The starting design is an antibody Fv set against a GIY-YIG nuclease family protein from the Bacteroidota/Chlorobiota group, possibly a single domain of it. Every structure and binding outcome here is a computed prediction, with no experiment behind it.

Target: MFSVYILQSESTGTYYVGQTQDVHKRLLRHNAGGSPSTRAARPWTLKYHKEFTTRSEAVKAERYIKRQKSHQFIQKVIEEGLQIVRGSRHPDAIGT

Starting design: VH: QVQLVQSGAELKKPGSSVKVSCKASGYTFTDYDMNWVKQAPGQGLEWIGRILPKNGYAHYNQDFKDKATLTVDKSTNTAYMELSSLRSEDTAVYYCARDRNLRFADWGQGTLVTVSS VL: DIQMTQSPSTLSASVGDRVTITCKASENIASVLSWYQQKPGKAPKLLIYGASNLHTGVPSRFSGSGSGTDFTLTISSLQPDDFATYYCGQLVSRNPTFGQGTKVEVK

Predicted complex (target, then binder):
Amino acid sequence: MFSVYILQSESTGTYYVGQTQDVHKRLLRHNAGGSPSTRAARPWTLKYHKEFTTRSEAVKAERYIKRQKSHQFIQKVIEEGLQIVRGSRHPDAIGT
Amino acid sequence: QVQLVQSGAELKKPGSSVKVSCKASGYTFTDYDMNWVKQAPGQGLEWIGRILPKNGYAHYNQDFKDKATLTVDKSTNTAYMELSSLRSEDTAVYYCARDRNLRFADWGQGTLVTVSS
Amino acid sequence: DIQMTQSPSTLSASVGDRVTITCKASENIASVLSWYQQKPGKAPKLLIYGASNLHTGVPSRFSGSGSGTDFTLTISSLQPDDFATYYCGQLVSRNPTFGQGTKVEVK
């Protein structure tokens, strides 16, 4: 099982998007300073995750969210969930 | 409005099986995982497992991997939990619950399963 | 598995009292904690998620705080409708777990 996840910094309010096989373990690693990209804005909390059966699906979902480059889009995903359009040419379209 | 409507109470003998249903409405069934939770009489809440309705893949609490089987019927927006080889300690209320982004925001009304000789 | 331990197990209180219930996680869960209320014969109801966010329709006398491993649910002025059992729970790990519950009963 693979997950896309969204963290929010409790200190800055900024978001971080990633993918992993273990969201809890990855969250602890971010908060322990184990990743340079998230170290300065610690602590982080988990705002969203979604599981997939393949790594390819999780990576595509991660890329899709990051590509939007939108704080508002991330907030919508957190509130409503990730919606992947069926039949889309978008590489993050997952068989639905 | 989200609703989770479960099947009715069951009285079962030891060694038999039971299948509890949870019919969902008011949201897109395949977008959210369905979870099952056990509450034995006078006890707390114990997570049994979840199922991803889009592909039918299930994750189980290790304590229930040989007891519970989770399935879905996407055509009827219904989740099922089957309990096998019933014993007296399986007597409990069983809930379905929708995980809405790291919280159980929606719960079924519960199904009492009673196992007695 | 992440063990969730609530304190106290039972609490006797009167209408108007300030009630505090604590929940401790055996591992850091950041702010990913929910509180549920349950009355006899009823399903649990979500009160608070993300440690401190009120679920829609929940009265403002309920509040939550904490991060990491130590969390608190507070009822600022207990009402008759608030006599119930309260559970904390986490969905951050692969295996969701709940505290054992705190029964708030009439003094």
């Amino acid at each position: 099982m693979f997950s896309v996840y969204i963290l929010q910094s409790e200190s800055t309010g900024t978001y971080y998007v990633g993918q992993t096989q273990d969201v809890h373990k990855r969250l602890l690693r971010h908060n322990a300073g184990g990743s340079p990209s998230t170290r300065a804005a610690r602590p982080w909390t988990l705002k969203y995750h979604k599981e997939f059966t393949t790594r390819s699906e999780a990576v595509k979902a991660e890329r899709y969210i990051k590509r939007q480059k939108s704080h508002q889009f991330i907030q919508k995903v957190i509130e409503e969930g990730l919606q992947i359009v069926r039949g889309s040419r978008h590489p993050d379209a997952i068989g639905t | 409005q989200v609703q989770l409507v479960q099947s009715g109470a069951e009285l079962k003998k030891p060694g038999s099986s039971v299948k509890v249903s949870c019919k969902a409405s008011g949201y897109t069934f395949t977008d959210y995982d369905m979870n099952w939770v056990k509450q034995a009489p006078g006890q707390g809440l114990e997570w049994i497992g979840r199922i991803l309705p889009k592909n039918g893949y299930a994750h189980y609490n290790q304590d229930f991997k040989d007891k519970a089987t989770l399935t879905v019927d996407k055509s009827t927006n219904t989740a099922y939990m089957e309990l096998s080889s019933l014993r007296s300690e399986d007597t409990a209320v069983y809930y379905c619950a929708r995980d809405r982004n790291l919280r159980f925001a929606d719960w079924g009304q519960g199904t009492l399963v009673t196992v007695s000789s | 598995d992440i063990q969730m331990t609530q304190s106290p197990s039972t609490l006797s209180a009167s209408v108007g009292d300030r009630v505090t219930i604590t929940c401790k996680a055996s591992e850091n869960i950041a702010s990913v904690l929910s509180w549920y209320q349950q009355k006899p014969g009823k399903a649990p109801k979500l009160l608070i998620y993300g440690a401190s966010n009120l679920h829609t329709g929940v009265p403002s006398r309920f509040s939550g705080s904490g991060s990491g491993t130590d969390f608190t649910l507070t009822i600022s002025s207990l009402q008759p409708d608030d006599f119930a059992t309260y559970y904390c729970g986490q969905l951050v790990s692969r295996n969701p777990t709940f505290g054992q519950g705190t029964k708030v009963e009439v003094k």

Binder residues carry H: for the heavy chain or L: for the light chain, while target residues have no prefix. Numbering runs sequentially along each chain.

CDR-H3 lies along the target strand from L46 to H49 and reaches I78 and E79. CDR-H2 covers M1, E51 and T53, with H:R50 forming a salt bridge to E51. The light chain gathers around H24, on a helix, and also meets E10 and T45.

## Step 1: Two tyrosines and an alanine

Do H:Y32S, H:Y57H and L:A30S make the binder less effective? Yes, it is predicted to bind less well.

H:Y32 loses its hydrogen bond to the E80 backbone, H:Y57 its packing against M1 and T53, and L:A30 its contact with T45. None of the replacements finds a steady partner. The pose shifts and L:S31 lets go of E10 and T45, so the starting design remains the current lead.

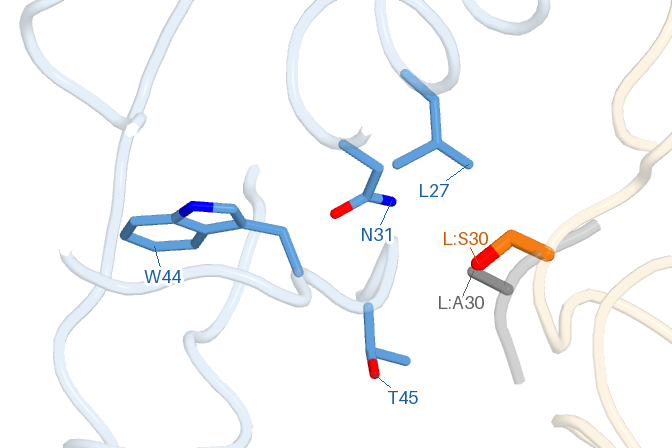
L:A30S near target L27, W44 and T45, with the old side chain gray, the new one orange and target residues blue. These views use one predicted model apiece and draw its polar contacts as dashes; the text counts only contacts that most of the models share.

## Step 2: Basic side chains

Do H:K54R and L:S31K leave affinity intact? Predicted affinity actually increases.

H:R54 rests against T96 as the lysine did, and adds hydrogen bonds to the G95 and T96 backbone. L:K31 turns the serine's hydrogen bond with E10 into a salt bridge, keeping its backbone bond to T45. A long, positive side chain plausibly suits that glutamate, though either substitution could supply the gain. Both go forward.

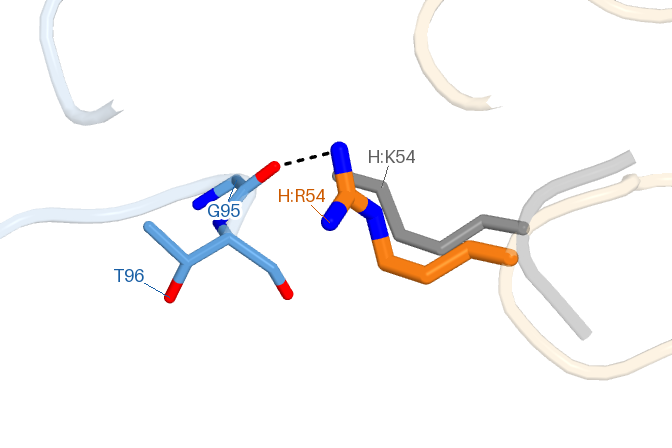
H:K54R beside target G95 and T96.

## Step 3: Larger hydrophobes and a charge reversal

Do H:L52F, H:D99K and L:V92I weaken binding? No, they are predicted to strengthen it.

H:F52 adds T53 to the leucine's contacts with M1 and E51. H:D99 only grazed H49, whereas H:K99 forms a salt bridge with E51, probably welcome with the acidic H:D33 also near that glutamate at the start. L:I92 stays against H24. Nearby, H:N101 trades a backbone bond to I78 for one to H49, and H:Y32 loses its bond to E80. All three substitutions join the current lead.

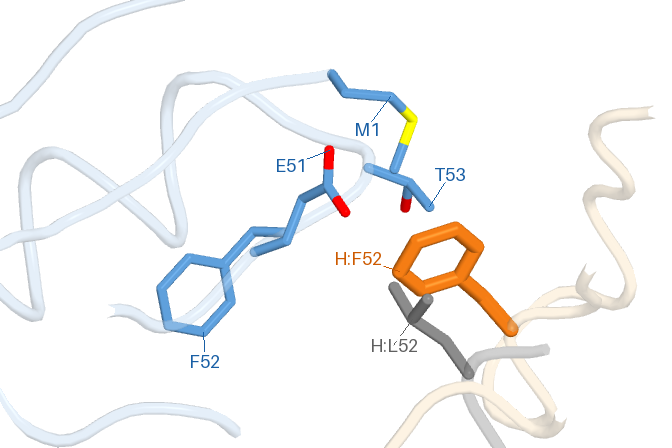
H:L52F among target M1, E51 and T53.

## Step 4: CDR-H3 and CDR-L2

What is the verdict on H:L102V with L:N53K? Unfavourable, with weaker predicted binding.

Valine covers L46 and H49 just as leucine does. L:N53 had no steady partner, and its replacement brings a positive charge close to target K47. Repulsion may contribute, but the pair does not isolate it. The current lead stands.

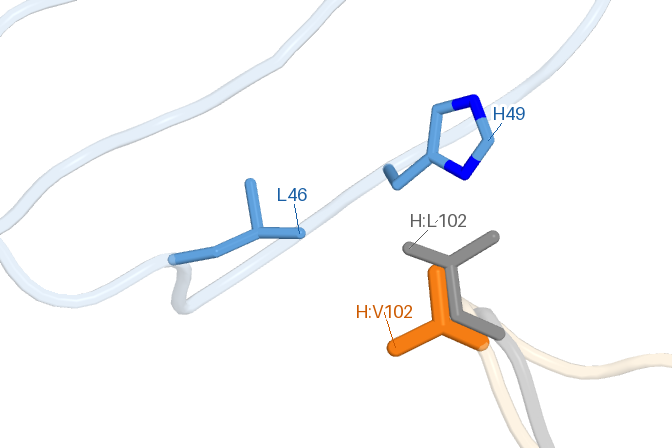
H:L102V against target L46 and H49.

## Step 5: CDR-H2 and CDR-L3

Can we make H:R54N, H:N55K and L:I92Y without losing binding? No, predicted binding falls sharply.

The variant has no reliable placement, so we can read only the old contacts. In the current lead, H:R54 now pairs with E57 and leans on I84, H:N55 hydrogen-bonds to T53, and L:I92 sits against H24. Lost polar contacts or a crowding tyrosine could be responsible. We keep none of the three.

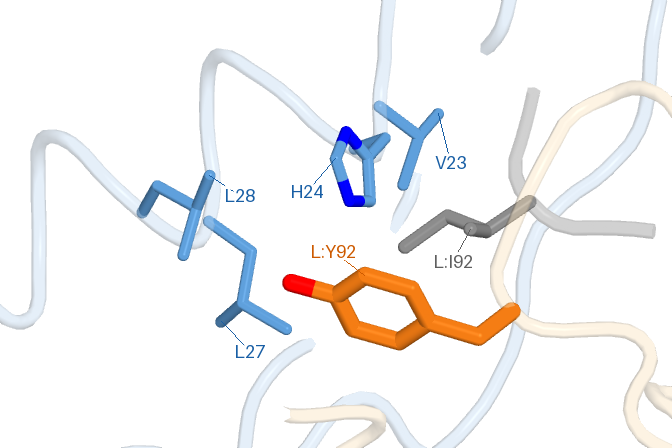
L:I92Y with target V23, H24, L27 and L28.

## Step 6: Across the heavy-chain loops

Do H:D31I, H:Y57L and H:N101G push affinity up or down? Far down, the prediction says.

Before, H:D31 meets K50 and I84, H:Y57 covers M1 and T53, and H:N101 lies against Y48 while bonding to the H49 backbone. Afterwards the binder shifts: the isoleucine has no steady contact, the leucine skims E10 and S11, and the glycine brushes H24. Glycine may leave CDR-H3 too flexible to hold the strand. The variant is dropped.

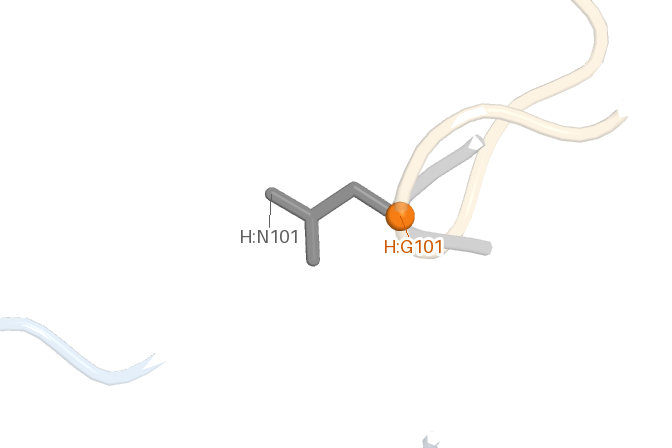
H:N101G, with the old binder laid onto the new pose and no target residue close enough to draw.

## Step 7: A light-chain trio

Do L:N53K, L:I92V and L:R94T render the binder less effective? Yes, modelled binding is weaker.

Valine still meets H24, threonine gives up a marginal touch on Q21, and L:A30 loses L27. This time L:K53 only grazes E79, so repulsion from K47 is not a general explanation. These small changes do not clearly account for the decline, and the current lead stays.

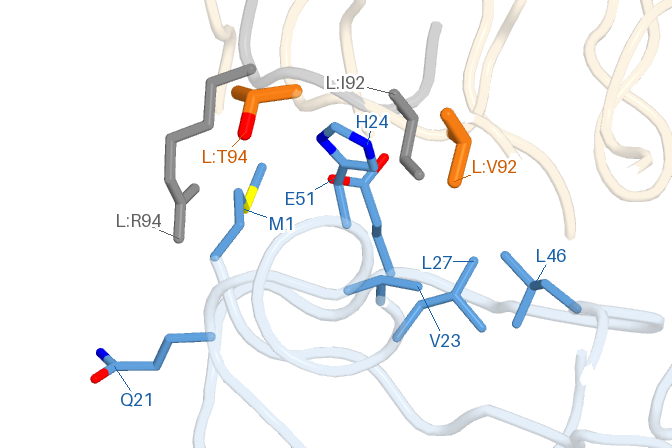
L:I92V and L:R94T near target Q21, V23, H24 and L27.

## Step 8: CDR-H3 and CDR-L1

Does affinity survive H:R100G, L:I29V and L:K31F intact? No, predicted affinity drops.

Glycine forfeits the arginine's hydrogen bond to the E79 backbone. L:F31 rests on T45 but cannot replace the salt bridge with E10, while L:V29 stays as peripheral to H24 as the isoleucine. New contacts elsewhere with I78 and L46 apparently do not compensate, and we discard the set.

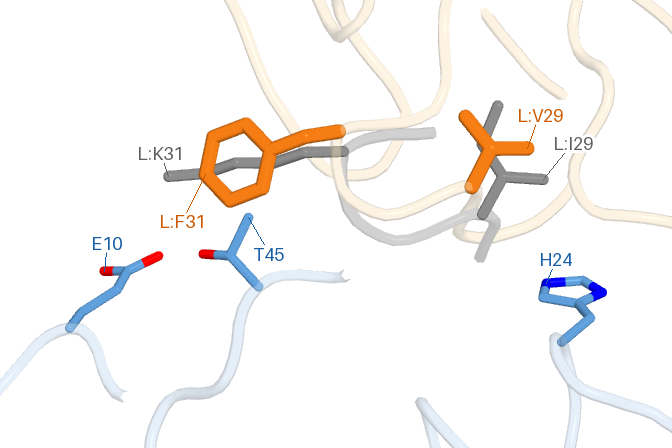
L:K31F and L:I29V with target E10, H24 and T45.

## Step 9: Three neighbours in CDR-H3

Do H:R100F, H:N101S and H:L102V weaken binding? No, modelled binding strengthens.

Phenylalanine exchanges the bond to E79 for packing against Y48, E80 and G81. A flat ring plausibly suits a surface made of a tyrosine and the exposed backbone around a glycine. The smaller H:S101 and H:V102 preserve their predecessors' contacts with L46, Y48 and H49, and L:V32 gains L46. The ring is the likeliest contributor, though not tested alone. This becomes the current lead.

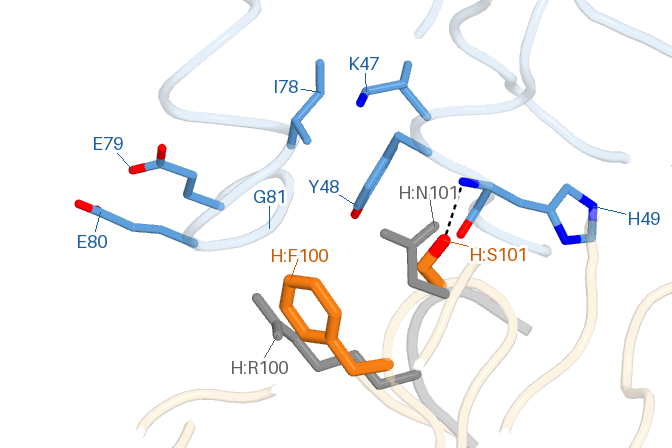
H:R100F and H:N101S with target Y48, H49, E79, E80 and G81.

## Step 10: A hydroxyl and a charge

How should we judge H:Y32F with H:K99Q? Unfavourably, as binding is predicted to weaken.

H:F32 settles against G81, which the tyrosine only brushed. Neutral glutamine loses the salt bridge to E51, and H:F52 slips from M1 and E51 toward K50. Even with a new salt bridge between H:D33 and K50, the loosened hold on E51 seems costly. Neither substitution is kept.

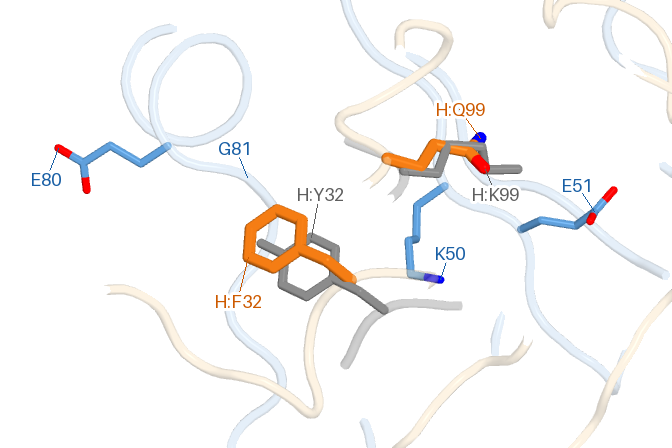
H:Y32F and H:K99Q near target K50, E51, E80 and G81.

## Step 11: CDR-L1 and CDR-L3

Can we order L:E27T, L:K31M and L:I92W without worry? No, binding is expected to drop steeply.

No trustworthy pose emerges. L:E27 was only marginal to H24, but methionine cannot reproduce the salt bridge from L:K31 to E10, and tryptophan is far bulkier than the isoleucine against H24. Both aromatics tried at L:92 accompany a lost pose, which suggests limited room. The current lead holds.

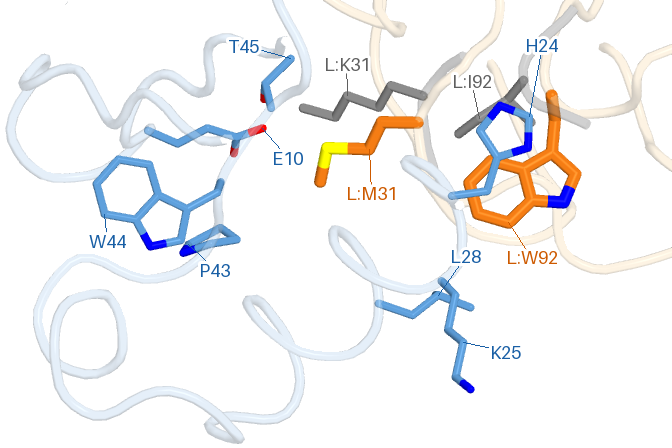
L:I92W and L:K31M with target E10, H24, L28 and T45.

## Step 12: Tyrosine and methionine

Which way do H:F100Y and L:I29M move affinity? Neither way, it seems from the prediction.

Tyrosine retains the ring's packing on Y48, E80 and G81 and adds backbone hydrogen bonds along V77 to G81. L:M29, like the isoleucine, hardly reaches H24. The new bonds may merely repay the cost of taking a hydroxyl out of water. The current lead is unchanged.

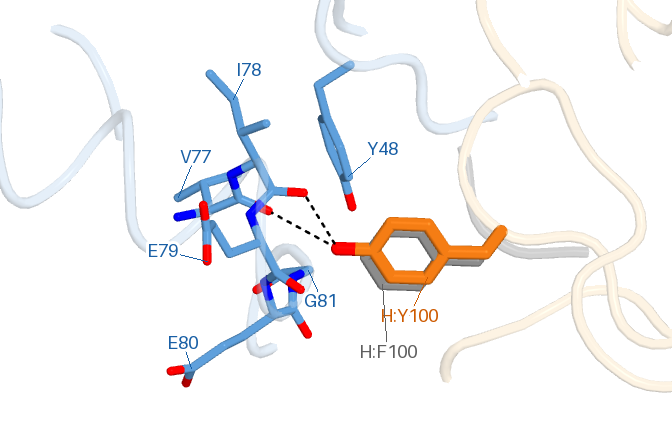
H:F100Y beside target Y48 and V77 through G81.

## Step 13: Tryptophan, arginine and proline

Do H:F52W, H:S101R and L:A30P make the binder less effective? Yes, it is predicted to be much less effective.

Each gains contacts. H:W52 adds a bond to the E51 backbone, L:P30 adds L28 to L27, and H:R101 reaches I78 and forms a salt bridge with E79. But the serine's bond to H49 disappears, H:F100 leaves Y48, and H:R54 loses E57. The added bulk may disturb the existing fit, and the set is rejected.

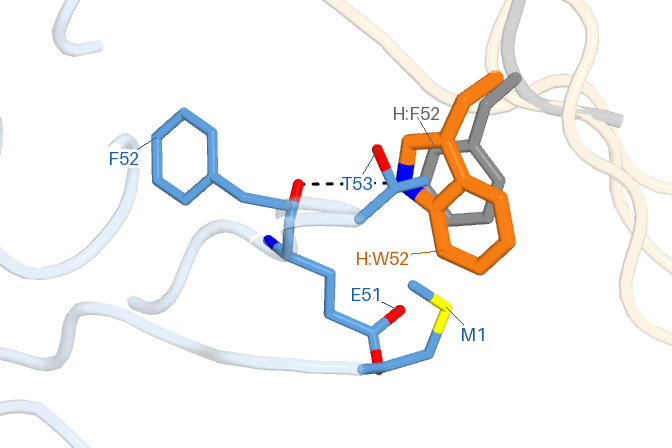
H:F52W among target M1, E51 and T53.

## Step 14: Two positions in CDR-H3

Do H:K99A and H:S101T preserve affinity? No, computed affinity falls a long way.

The binder cannot be placed with confidence. Alanine has no charge to offer E51, and threonine adds a branch where serine fits against Y48 and the H49 backbone. Either could matter, although the loss echoes the earlier variant with H:K99Q. We stay with the current lead.

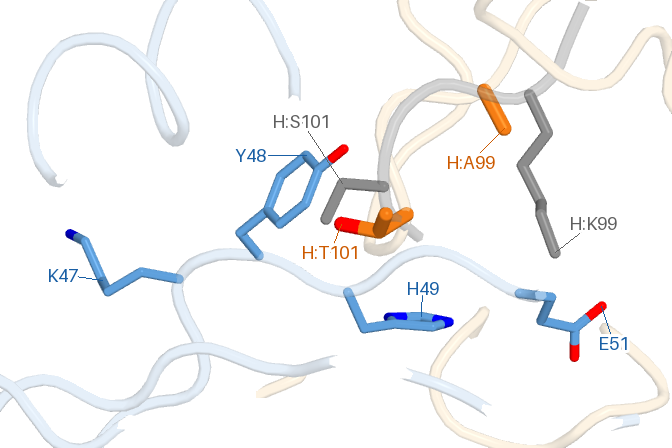
H:S101T and H:K99A with target Y48, H49 and E51.

## Step 15: The first loop of each chain

Do H:Y32I, L:A30N and L:K31N weaken binding? Yes, according to the prediction.

Isoleucine loses the tyrosine's faint contacts with K50, E80 and G81. L:N30 keeps L27 and bonds to the W44 backbone, while L:N31 meets T45 and bonds to the L46 backbone. The salt bridge to E10 is gone again, and these neutral bonds appear not to replace it. Nothing carries forward.

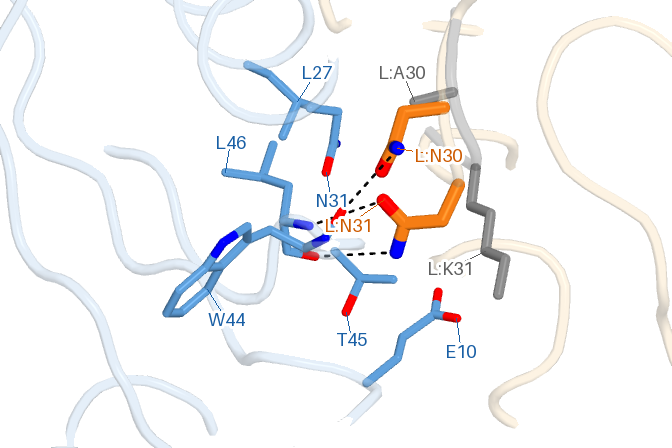
L:A30N and L:K31N near target E10, L27, W44, T45 and L46.

## Step 16: Along the strand

What is the verdict on H:R50S, H:S101W and H:V102T? Very unfavourable, with far weaker predicted binding.

No dependable pose is found. Serine removes a positive partner of E51, tryptophan puts a large ring where serine meets Y48 and H49, and threonine brings a hydroxyl to the valine's contact with L46 and H49. Any of these could unseat the binder, so the current lead remains.

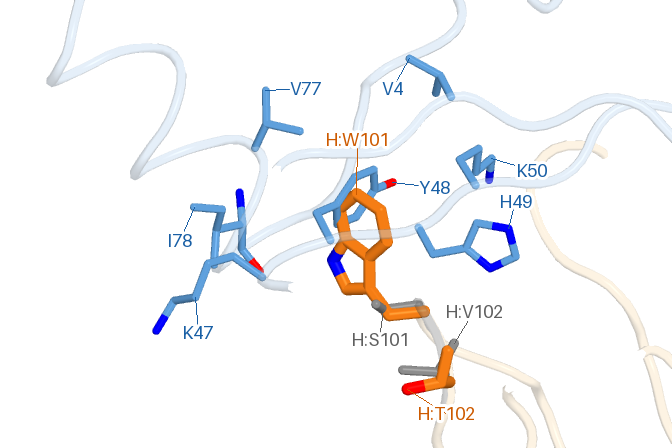
H:S101W and H:V102T near target Y48, H49 and I78, with the variant laid onto the earlier design's pose.

## Step 17: Leucine, tyrosine and histidine

Can we order H:R54L, H:F100Y and L:N28H without losing binding? Yes, predicted binding holds about steady.

H:L54 gives up the E57 salt bridge and I84 packing, only skimming E57 and R86. H:Y100 again adds backbone bonds from V77 to G81, and L:H28 keeps the asparagine's contacts with H24 and L28. The E57 bridge therefore looks dispensable, at least in this combination. The current lead is retained.

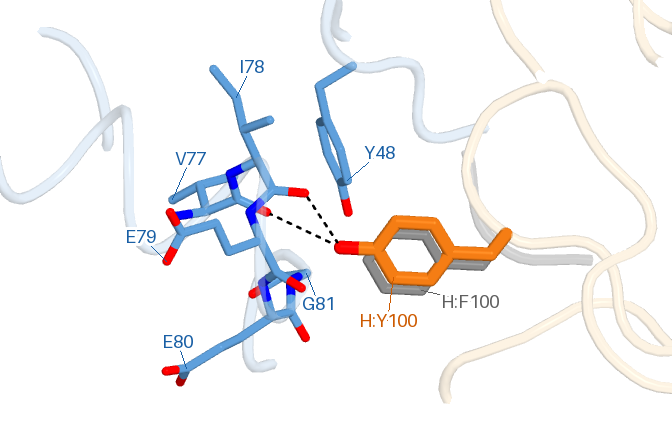
H:F100Y with target Y48 and V77 through G81.

## What this target wants

The best design comes from step 9, with a confidently modelled interface and far better predicted binding than the start. It carries H:L52F, H:K54R, H:D99K, H:R100F, H:N101S, H:L102V, L:S31K and L:V92I.

Final design: VH: QVQLVQSGAELKKPGSSVKVSCKASGYTFTDYDMNWVKQAPGQGLEWIGRIFPRNGYAHYNQDFKDKATLTVDKSTNTAYMELSSLRSEDTAVYYCARKFSVRFADWGQGTLVTVSS VL: DIQMTQSPSTLSASVGDRVTITCKASENIAKVLSWYQQKPGKAPKLLIYGASNLHTGVPSRFSGSGSGTDFTLTISSLQPDDFATYYCGQLISRNPTFGQGTKVEVK

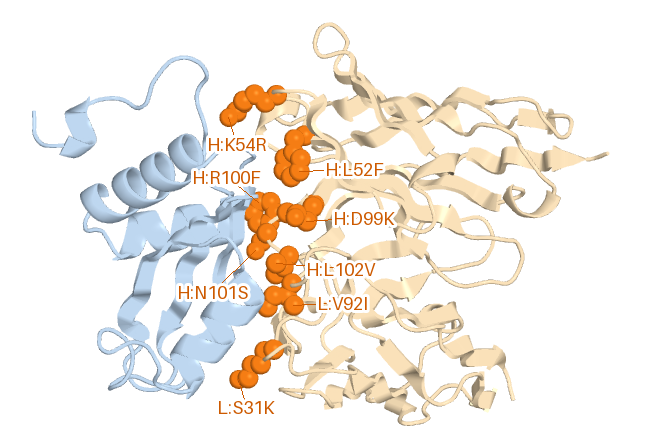
The whole final complex, with the target pale blue, the binder pale orange and side chains that differ from the start as orange spheres.

Since substitutions always came in groups, each preference is an inference. The predictions favour positive partners for two glutamates: H:R50 and H:K99 for E51, and L:K31 for E10. They favour aromatic rings at H:F52 and H:Y57 over M1 and T53, and phenylalanine or tyrosine at H:100 against Y48, E80 and G81. Along the strand, they favour a compact serine or asparagine at H:101 and valine or leucine at H:102. Against H24, they favour a modest aliphatic residue such as L:I92.

They disfavour neutralising the partners of E51 and E10, aromatics at L:92, lysine at L:53, and glycine, threonine or a large side chain at H:101. Extra hydrogen bonds bring no assured gain in predicted binding, particularly when established contacts are lost in exchange.